# A nanobody against the ATP synthase epsilon subunit

The target is F0F1 ATP synthase subunit epsilon from an Omnitrophica bacterium: MEPFYELKVLTPKGAVYAGQVIHALVPAEDGFIGVLANHAPYVSSSSGGRFEVRERNDHLIKFRAGAGFFEVANNQATFFTQTWEPL

The starting binder is a nanobody, numbered sequentially along its chain: QVQLQESGGGLVQAGGSLRLSCAASGRTSSIEVMGWFRQAPGKEREFVATIVIILDSTYYTDSVKGRFTISRDNAKNTVYLQMNSLKPDDTAVYYCAARSRLSGSPDDENKYDYWGQGTQVTVSS

Here is the predicted structure of the unmutated complex.
Amino acid sequence: MEPFYELKVLTPKGAVYAGQVIHALVPAEDGFIGVLANHAPYVSSSSGGRFEVRERNDHLIKFRAGAGFFEVANNQATFFTQTWEPL
Amino acid sequence: QVQLQESGGGLVQAGGSLRLSCAASGRTSSIEVMGWFRQAPGKEREFVATIVIILDSTYYTDSVKGRFTISRDNAKNTVYLQMNSLKPDDTAVYYCAARSRLSGSPDDENKYDYWGQGTQVTVSS
Repeated sequence: MEPFYELKVLTPKGAVYAGQVIHALVPAEDGFIGVLANHAPYVSSSSGGRFEVRERNDHLIKFRAGAGFFEVANNQATFFTQTWEPL
Repeated sequence: QVQLQESGGGLVQAGGSLRLSCAASGRTSSIEVMGWFRQAPGKEREFVATIVIILDSTYYTDSVKGRFTISRDNAKNTVYLQMNSLKPDDTAVYYCAARSRLSGSPDDENKYDYWGQGTQVTVSS
């Protein structure tokens, strides 16, 4: 079982995703970044786009995210966005 | 285009407290991240604490967690470092730092564009 971290996705209406993930593909300021567990502290703006998560059970889930902000530290990651749509 | 001015340093006994302030002036609306670094004699400058302003997120180096608190006064463009339970190992010049770019590691000194002159903190045993 690979290491994991907690990911939440928040919109103004509340949380739209929460889960334990082994990897996320995040649309960051300079392009897509891959985020694994134990990632160093990192923060970025996002213009939105494809957002993918691979959960602890190895399920891959794809979303289209709106603009927002991403932060990760101490195996806790949060993506703040205006919109969040399953693909 | 941004100037940072530290204050609040000084001499304090071990176990004591100090509060550092960093006032920003100039084009302060462009500042996204502010924080504190320190350099002890004979050592490299190290990360202490930062605040990411729009997210109100704070980050600390392990050796100061639970003892130091970073906070911000939005109205005054001022960041504070409350230092409690001070130890001789906390003796250093403390530098305020800021950057206009949101993105990047908050603890990486190379991501900071603006630096103050530093304020000396000396903790006697």

The site includes the target's strand residues Tyr42 to Ser45, Phe69, Glu71 to Ala73 and Phe80, with Glu29, Asp30, Pro41 and Asn74 in loops. The binder reaches it through CDR2 (positions 52 to 59) and CDR3 (101 to 106).

All structures and binding outcomes here are computed predictions, not assay results. Each step changes the running best, initially the starting binder, and its changes carry forward only if the variant takes over that role.

## The CDR2 and CDR3 contacts

Step 1 puts leucine in place of Ile54, which rests on target Phe69, and phenylalanine in place of Tyr59, which touches target Pro41 and Ala73 and hydrogen-bonds to Glu71. The variant is predicted to bind worse. No reliable pose emerges. Phenylalanine lacks the hydroxyl that can bond to Glu71, but the altered branching at 54 may also matter.

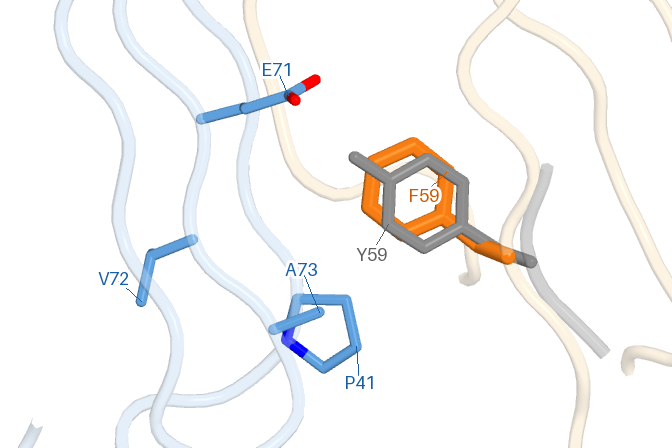
Phenylalanine in place of Tyr59 near Pro41, Glu71 and Ala73, with the old side chain gray, the new one orange and target residues blue. In every panel, a dashed line is a polar contact in that particular model; the text follows the consensus of the predictions, so the two can differ.

Step 2 puts asparagine in place of Arg101, which forms salt bridges with target Glu29 and Asp30, and alanine in place of Gly104, whose backbone bonds to that of target Val43. Next to the running best, modelled binding is far worse. The complex is too uncertain to read, though lost charge pairing and a crowded backbone are both plausible causes.

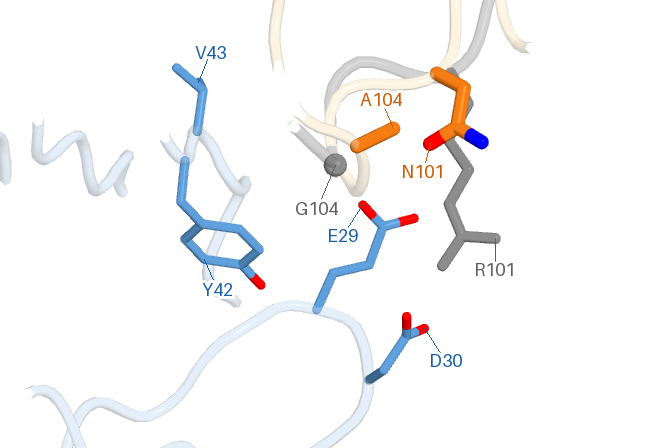
Asparagine in place of Arg101 and alanine in place of Gly104, near target Glu29, Asp30 and Val43.

Step 3 puts leucine in place of Tyr59, the partner of target Glu71, and methionine in place of Ser103, which hydrogen-bonds to target Glu29, Ser44 and the Ser45 backbone. The prediction marks this pair as strongly affinity-reducing. Its placement is unclear, but neither new side chain can replace the hydrogen bonds of a hydroxyl.

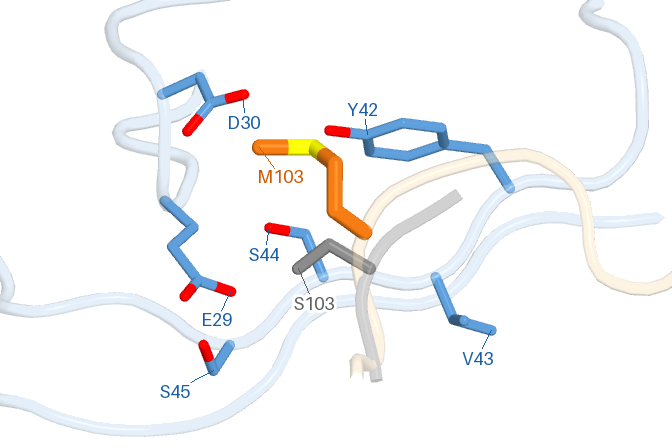
Methionine in place of Ser103, near target Glu29, Ser44 and Ser45.

Step 4 puts lysine in place of Arg101 and glutamate in place of Ser103, two residues that share target Glu29. If you make these changes, predicted binding stays about level, and the running best stands. Lys101 only grazes Glu29 and Asp30, while Glu103 lies against Glu29, Tyr42 and Ser44 and hydrogen-bonds to Tyr42. That new bond may offset the lost ones, and lysine preserves a positive charge near the acidic pair.

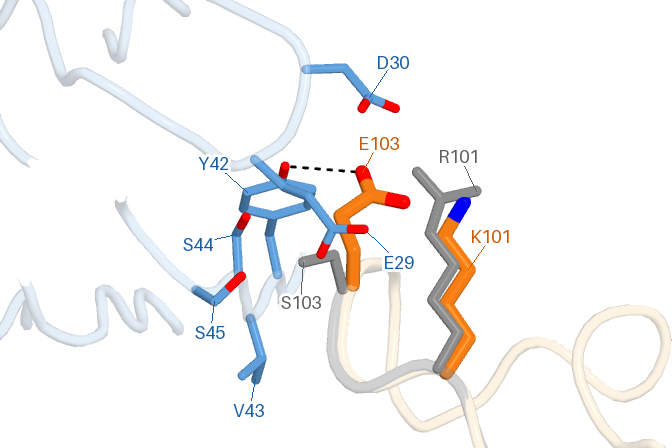
Lysine in place of Arg101 and glutamate in place of Ser103, near target Glu29, Asp30, Tyr42 and Ser44.

Step 5 puts lysine in place of Leu55, which lies across target Phe69, Glu71 and Phe80, and asparagine in place of Ser103, beside target Glu29 and Ser44. This variant is expected to bind far worse, and it finds no dependable pose. A charge probably suits the two aromatic rings poorly, even with Glu71 nearby, although the asparagine could contribute.

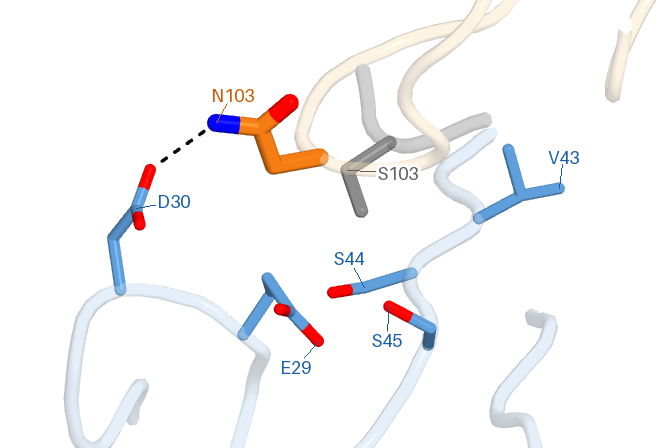
Asparagine in place of Ser103, near target Glu29, Ser44 and Ser45.

## Around the target's Val43 and Phe69

Step 6 puts asparagine in place of Ser57, which hydrogen-bonds to target Glu71, and phenylalanine in place of Leu102, which nestles among target Val43, Ser45 and Phe69. Against the running best, computed binding is much weaker. The pose is unresolved. A rigid ring may not fit leucine's space, and asparagine may be too long to reproduce serine's bond.

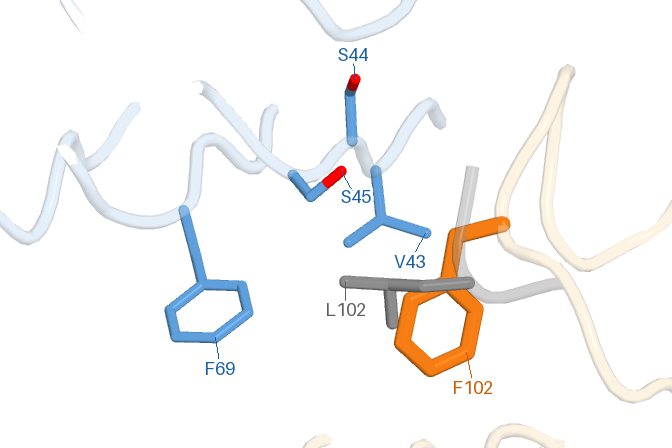
Phenylalanine in place of Leu102, overlaid on the earlier pose near target Val43, Ser45 and Phe69.

Step 7 puts proline in place of Ile54, on target Phe69, and glycine in place of Arg99, which has no consistent target contact. The predicted effect is a large loss of affinity, with no credible placement. Proline restricts the backbone and glycine loosens it, so either could reshape its loop.

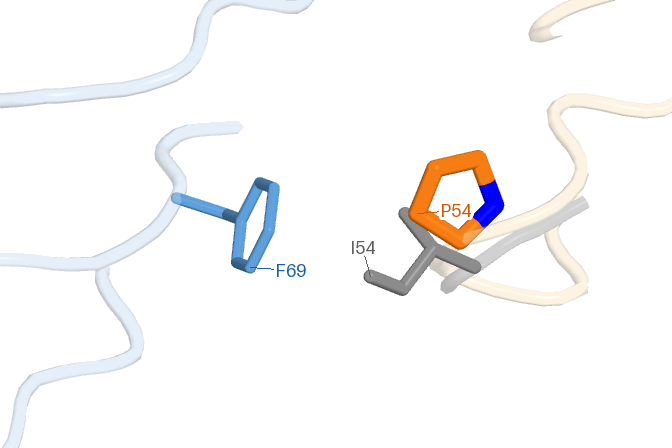
Proline in place of Ile54, beside target Phe69.

Step 8 puts arginine in place of Ser103 and leucine in place of Gly104, neighbors that bond to the target's Val43 to Ser45 strand. Make these changes and expected binding falls sharply. No trustworthy complex results. Arginine might seem a match for target Glu29, but two large side chains could keep the backbones from meeting.

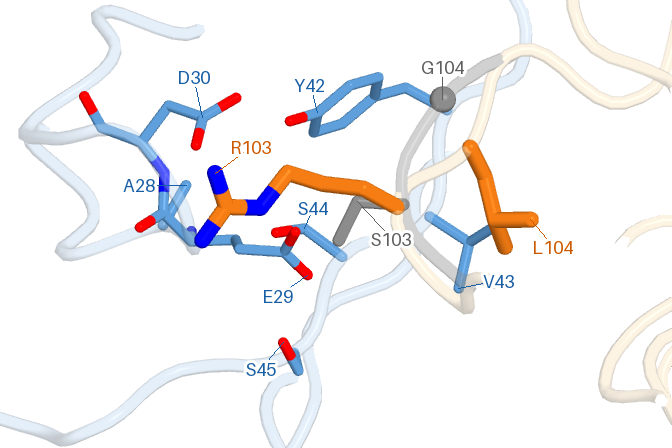
Arginine in place of Ser103 and leucine in place of Gly104, overlaid on the earlier pose near target Glu29, Val43 and Ser44.

Step 9 puts valine in place of Tyr59, which bonds to target Glu71, and phenylalanine in place of Gly104, which pairs with target Val43. The variant is modelled as a far weaker binder, without a settled pose. Valine cannot supply the bond to Glu71, and a ring at 104 probably obstructs the close approach that glycine allows.

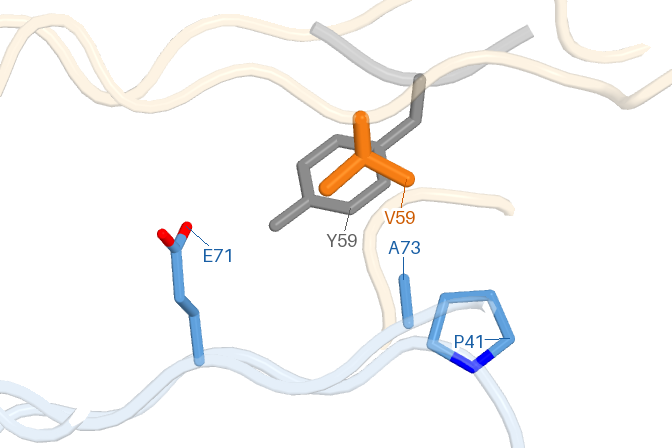
Valine in place of Tyr59, near target Pro41, Glu71 and Ala73.

Step 10 again puts leucine in place of Tyr59, now with tyrosine in place of Ser103, altering the partners of target Glu71 and of Glu29 and Ser44. Beside the running best, predicted binding is far poorer, and the geometry is uncertain. Tyrosine keeps a hydroxyl at 103 but holds it much farther out. Since step 3 shares the leucine, that change alone could explain both losses.

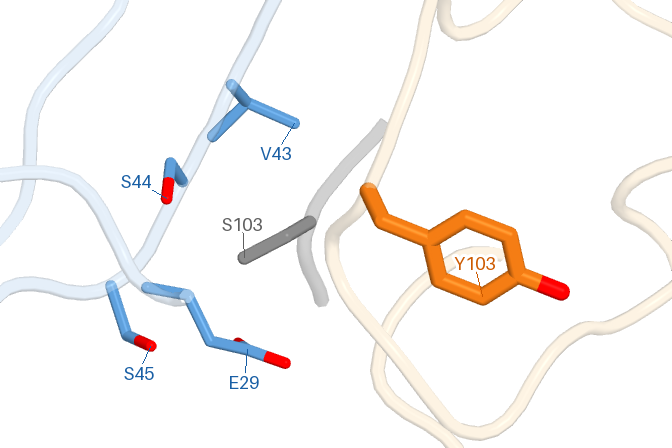
Tyrosine in place of Ser103, overlaid on the earlier pose near target Glu29, Ser44 and Ser45.

## CDR3 along the target's Pro41 to Ser45

Step 11 puts isoleucine in place of Val52, which touches target Val43, and phenylalanine in place of Pro106, which touches target Pro41. The pair is predicted to enhance affinity and becomes the running best.

Ile52 stays on Val43. Phe106 spreads over Pro41, Tyr42, Val43 and Ala73, and its backbone hydrogen-bonds to that of Pro41, which proline cannot do as a donor. Elsewhere in the binder, Ser105 loses its bond to Pro41, Asp107 comes to rest on Pro41, and Tyr59 trades packing there for packing on Glu71. Broader coverage of this largely nonpolar patch probably helps, though the two changes cannot be separated here.

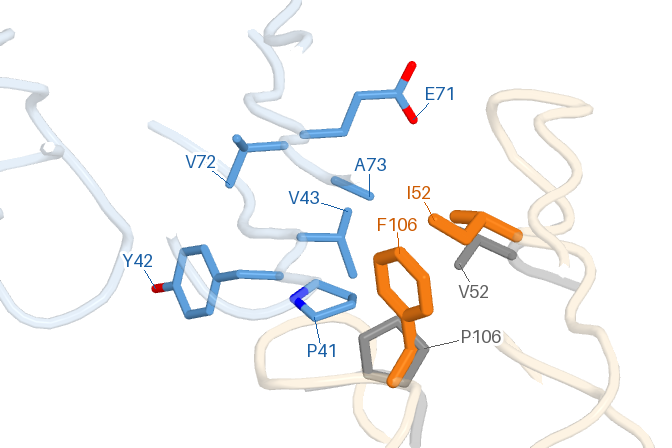
Isoleucine in place of Val52 and phenylalanine in place of Pro106, near target Pro41, Tyr42, Val43 and Ala73.

Step 12 puts serine in place of Arg101, the partner of target Glu29 and Asp30, and aspartate in place of Ser103, also beside Glu29. With these changes, computed binding drops steeply and no clear pose remains. Repulsion seems likely: step 4 also brings in an acid at 103, but keeps a positive charge at 101.

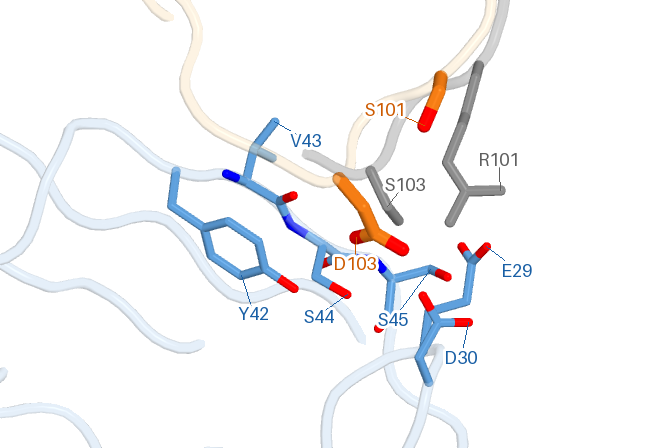
Serine in place of Arg101 and aspartate in place of Ser103, overlaid on the earlier pose near target Glu29 and Asp30.

Step 13 puts proline in place of Ser105, which now only brushes target Pro41 and Tyr42, and threonine in place of Asp107, which rests on Pro41. This variant is predicted to bind better, and it becomes the running best. Pro105 sits against Tyr42 and Thr107 keeps the Pro41 contact, while the binder's Tyr59 stops packing on Glu71. Proline may stiffen the loop while stacking on the aromatic ring, and threonine removes a charge from a nonpolar contact. Either could be responsible.

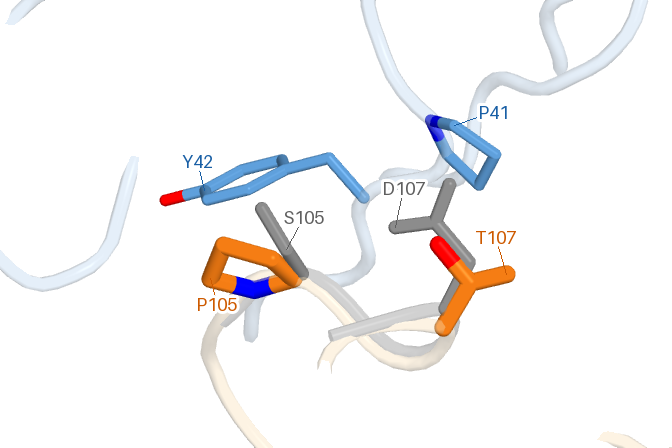
Proline in place of Ser105 and threonine in place of Asp107, near target Pro41 and Tyr42.

Step 14 puts methionine in place of Leu102, among target Val43, Ser45 and Phe69, and tyrosine in place of Phe106, over target Pro41, Tyr42 and Val43. Compared with the running best, modelled binding is far worse, with no firm placement. Both changes look conservative, but methionine loses leucine's branched shape and tyrosine adds a hydroxyl that may lack room or a partner.

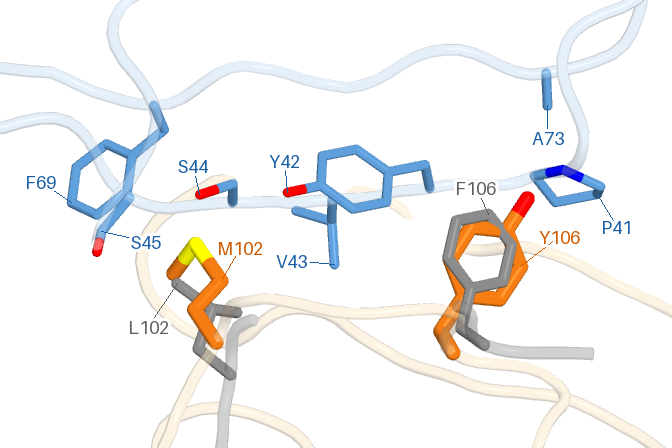
Methionine in place of Leu102 and tyrosine in place of Phe106, near target Pro41, Tyr42, Val43 and Phe69.

Step 15 puts tyrosine in place of Ile52 and histidine in place of Leu102, both in contact with target Val43. The calculation rates the pair as strongly affinity-reducing and gives no convincing pose. Two rings with polar atoms may fit badly where aliphatic side chains enclose that valine.

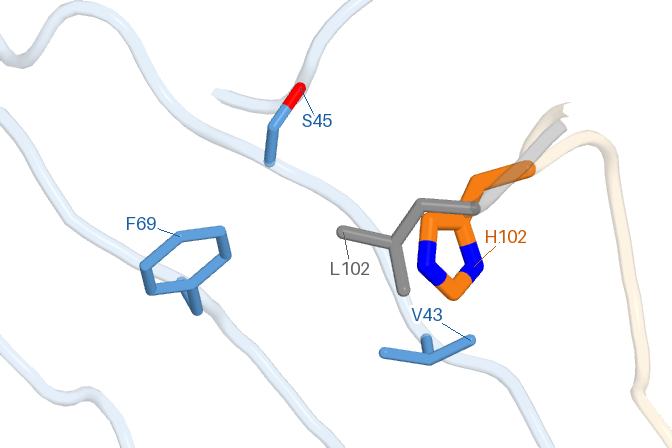
Histidine in place of Leu102, overlaid on the earlier pose near target Val43, Ser45 and Phe69.

Step 16 puts histidine in place of Gly104, the backbone partner of target Val43, and again tyrosine in place of Phe106, over target Pro41 to Val43. Make both and predicted binding goes far down, leaving the pose in doubt. Crowding at 104 would fit the earlier changes there, but the tyrosine shared with step 14 is also suspect.

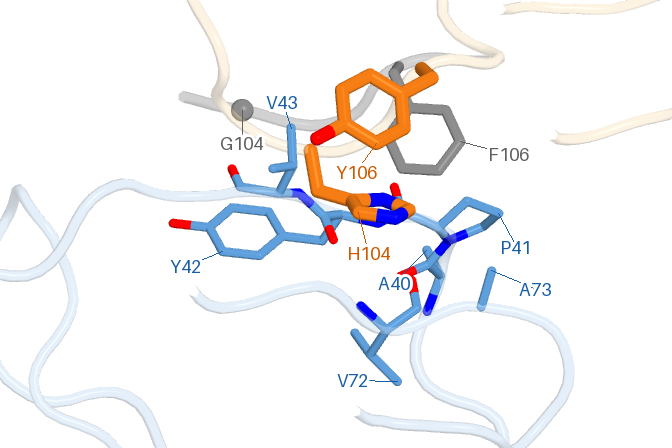
Histidine in place of Gly104 and tyrosine in place of Phe106, overlaid on the earlier pose near target Pro41, Tyr42 and Val43.

## CDR2 and its neighbors

Step 17 puts histidine in place of Tyr59, which bonds to target Glu71 and touches Ala73, and alanine in place of Ser103, which bonds to target Glu29 and the Ser45 backbone. The variant is expected to bind about as well, so the running best is unchanged. His59 keeps the Glu71 bond but leaves Ala73. Ala103 still touches Glu29 and Ser44, without hydrogen bonds. This suggests that a donor at 59 matters more than the hydroxyl at 103.

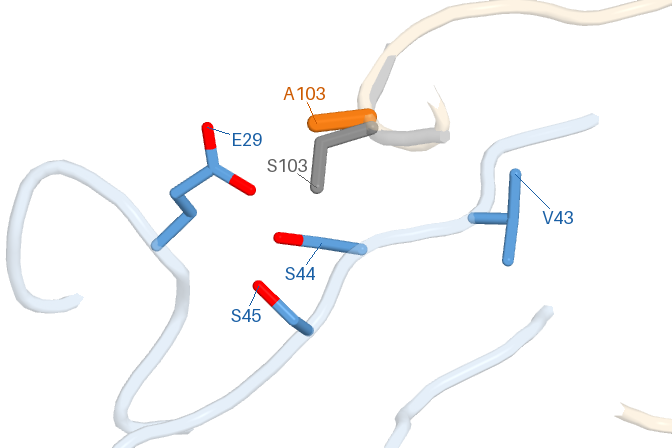
Alanine in place of Ser103, near target Glu29, Ser44 and Ser45.

Step 18 puts valine back in place of Ile52, on target Val43, and proline in place of Ile54, on target Phe69. Relative to the running best, computed binding is worse. Val52 still reaches Val43, but Pro54 makes no lasting target contact. Losing the Phe69 contact is a likely cause, and the smaller valine may add to it.

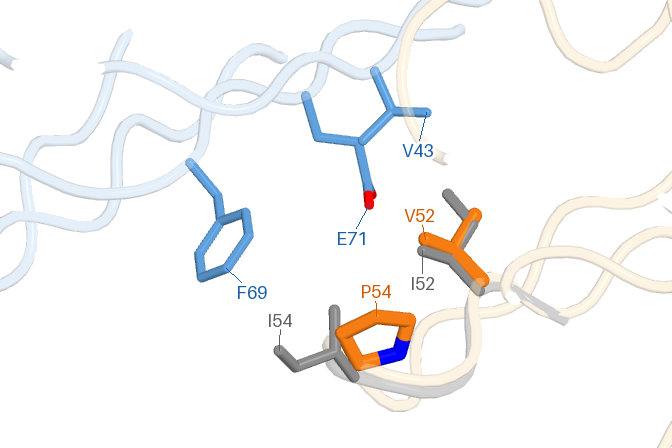
Valine in place of Ile52 and proline in place of Ile54, near target Val43 and Phe69.

Step 19 puts aspartate in place of Ile52, against target Val43, and phenylalanine in place of Thr107, against target Pro41. The pair is predicted to reduce affinity greatly, and no reliable pose is found. A carboxylate beside Val43 and near acidic Glu71 is probably costly, though the bulk at 107 may also hurt.

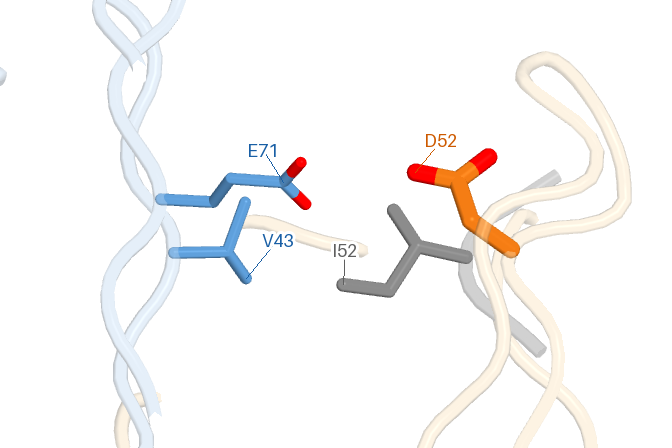
Aspartate in place of Ile52, overlaid on the earlier pose near target Val43 and Glu71.

## The whole interface

The overall best is the step 13 design: QVQLQESGGGLVQAGGSLRLSCAASGRTSSIEVMGWFRQAPGKEREFVATIIIILDSTYYTDSVKGRFTISRDNAKNTVYLQMNSLKPDDTAVYYCAARSRLSGPFTDENKYDYWGQGTQVTVSS

It carries isoleucine in place of Val52, proline in place of Ser105, phenylalanine in place of Pro106 and threonine in place of Asp107. It is predicted to bind far better than the start, with moderate confidence in the interface. Phe106 still covers target Pro41, Tyr42 and Val43, though its backbone bond and Ala73 contact from step 11 do not persist.

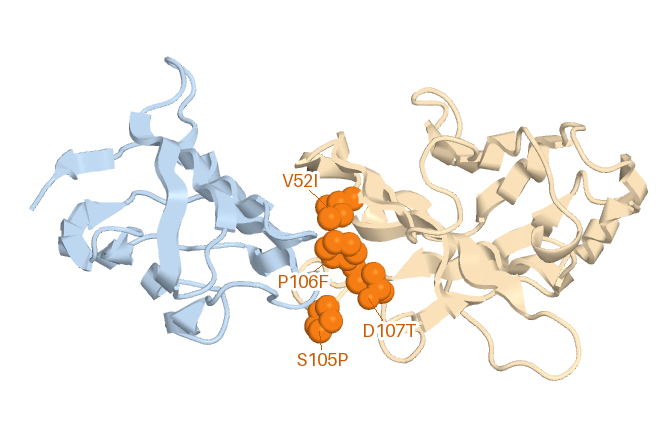
The final complex, with the target pale blue, the binder pale orange and side chains that differ from the start as orange spheres.

Because every step pairs two changes, the preferences at single positions are inferences. The predictions favor a nonpolar core, with the binder's Ile52, Ile54, Leu55 and Leu102 covering target Val43, Phe69 and Phe80. Beside it, they favor Pro105, Phe106 and Thr107 around target Pro41 and Tyr42, and glycine at 104 for backbone pairing with Val43.

At the acidic edges, they favor a positive charge at binder position 101 facing target Glu29 and Asp30, and donors facing target Glu71: serine at 57, and tyrosine or histidine at 59. Position 103 appears to accept serine, alanine or, alongside Lys101, glutamate. The predictions argue against any side chain at 104, replacing Leu102, tyrosine at 106, proline at 54, purely nonpolar residues at 59, and charges in the nonpolar core.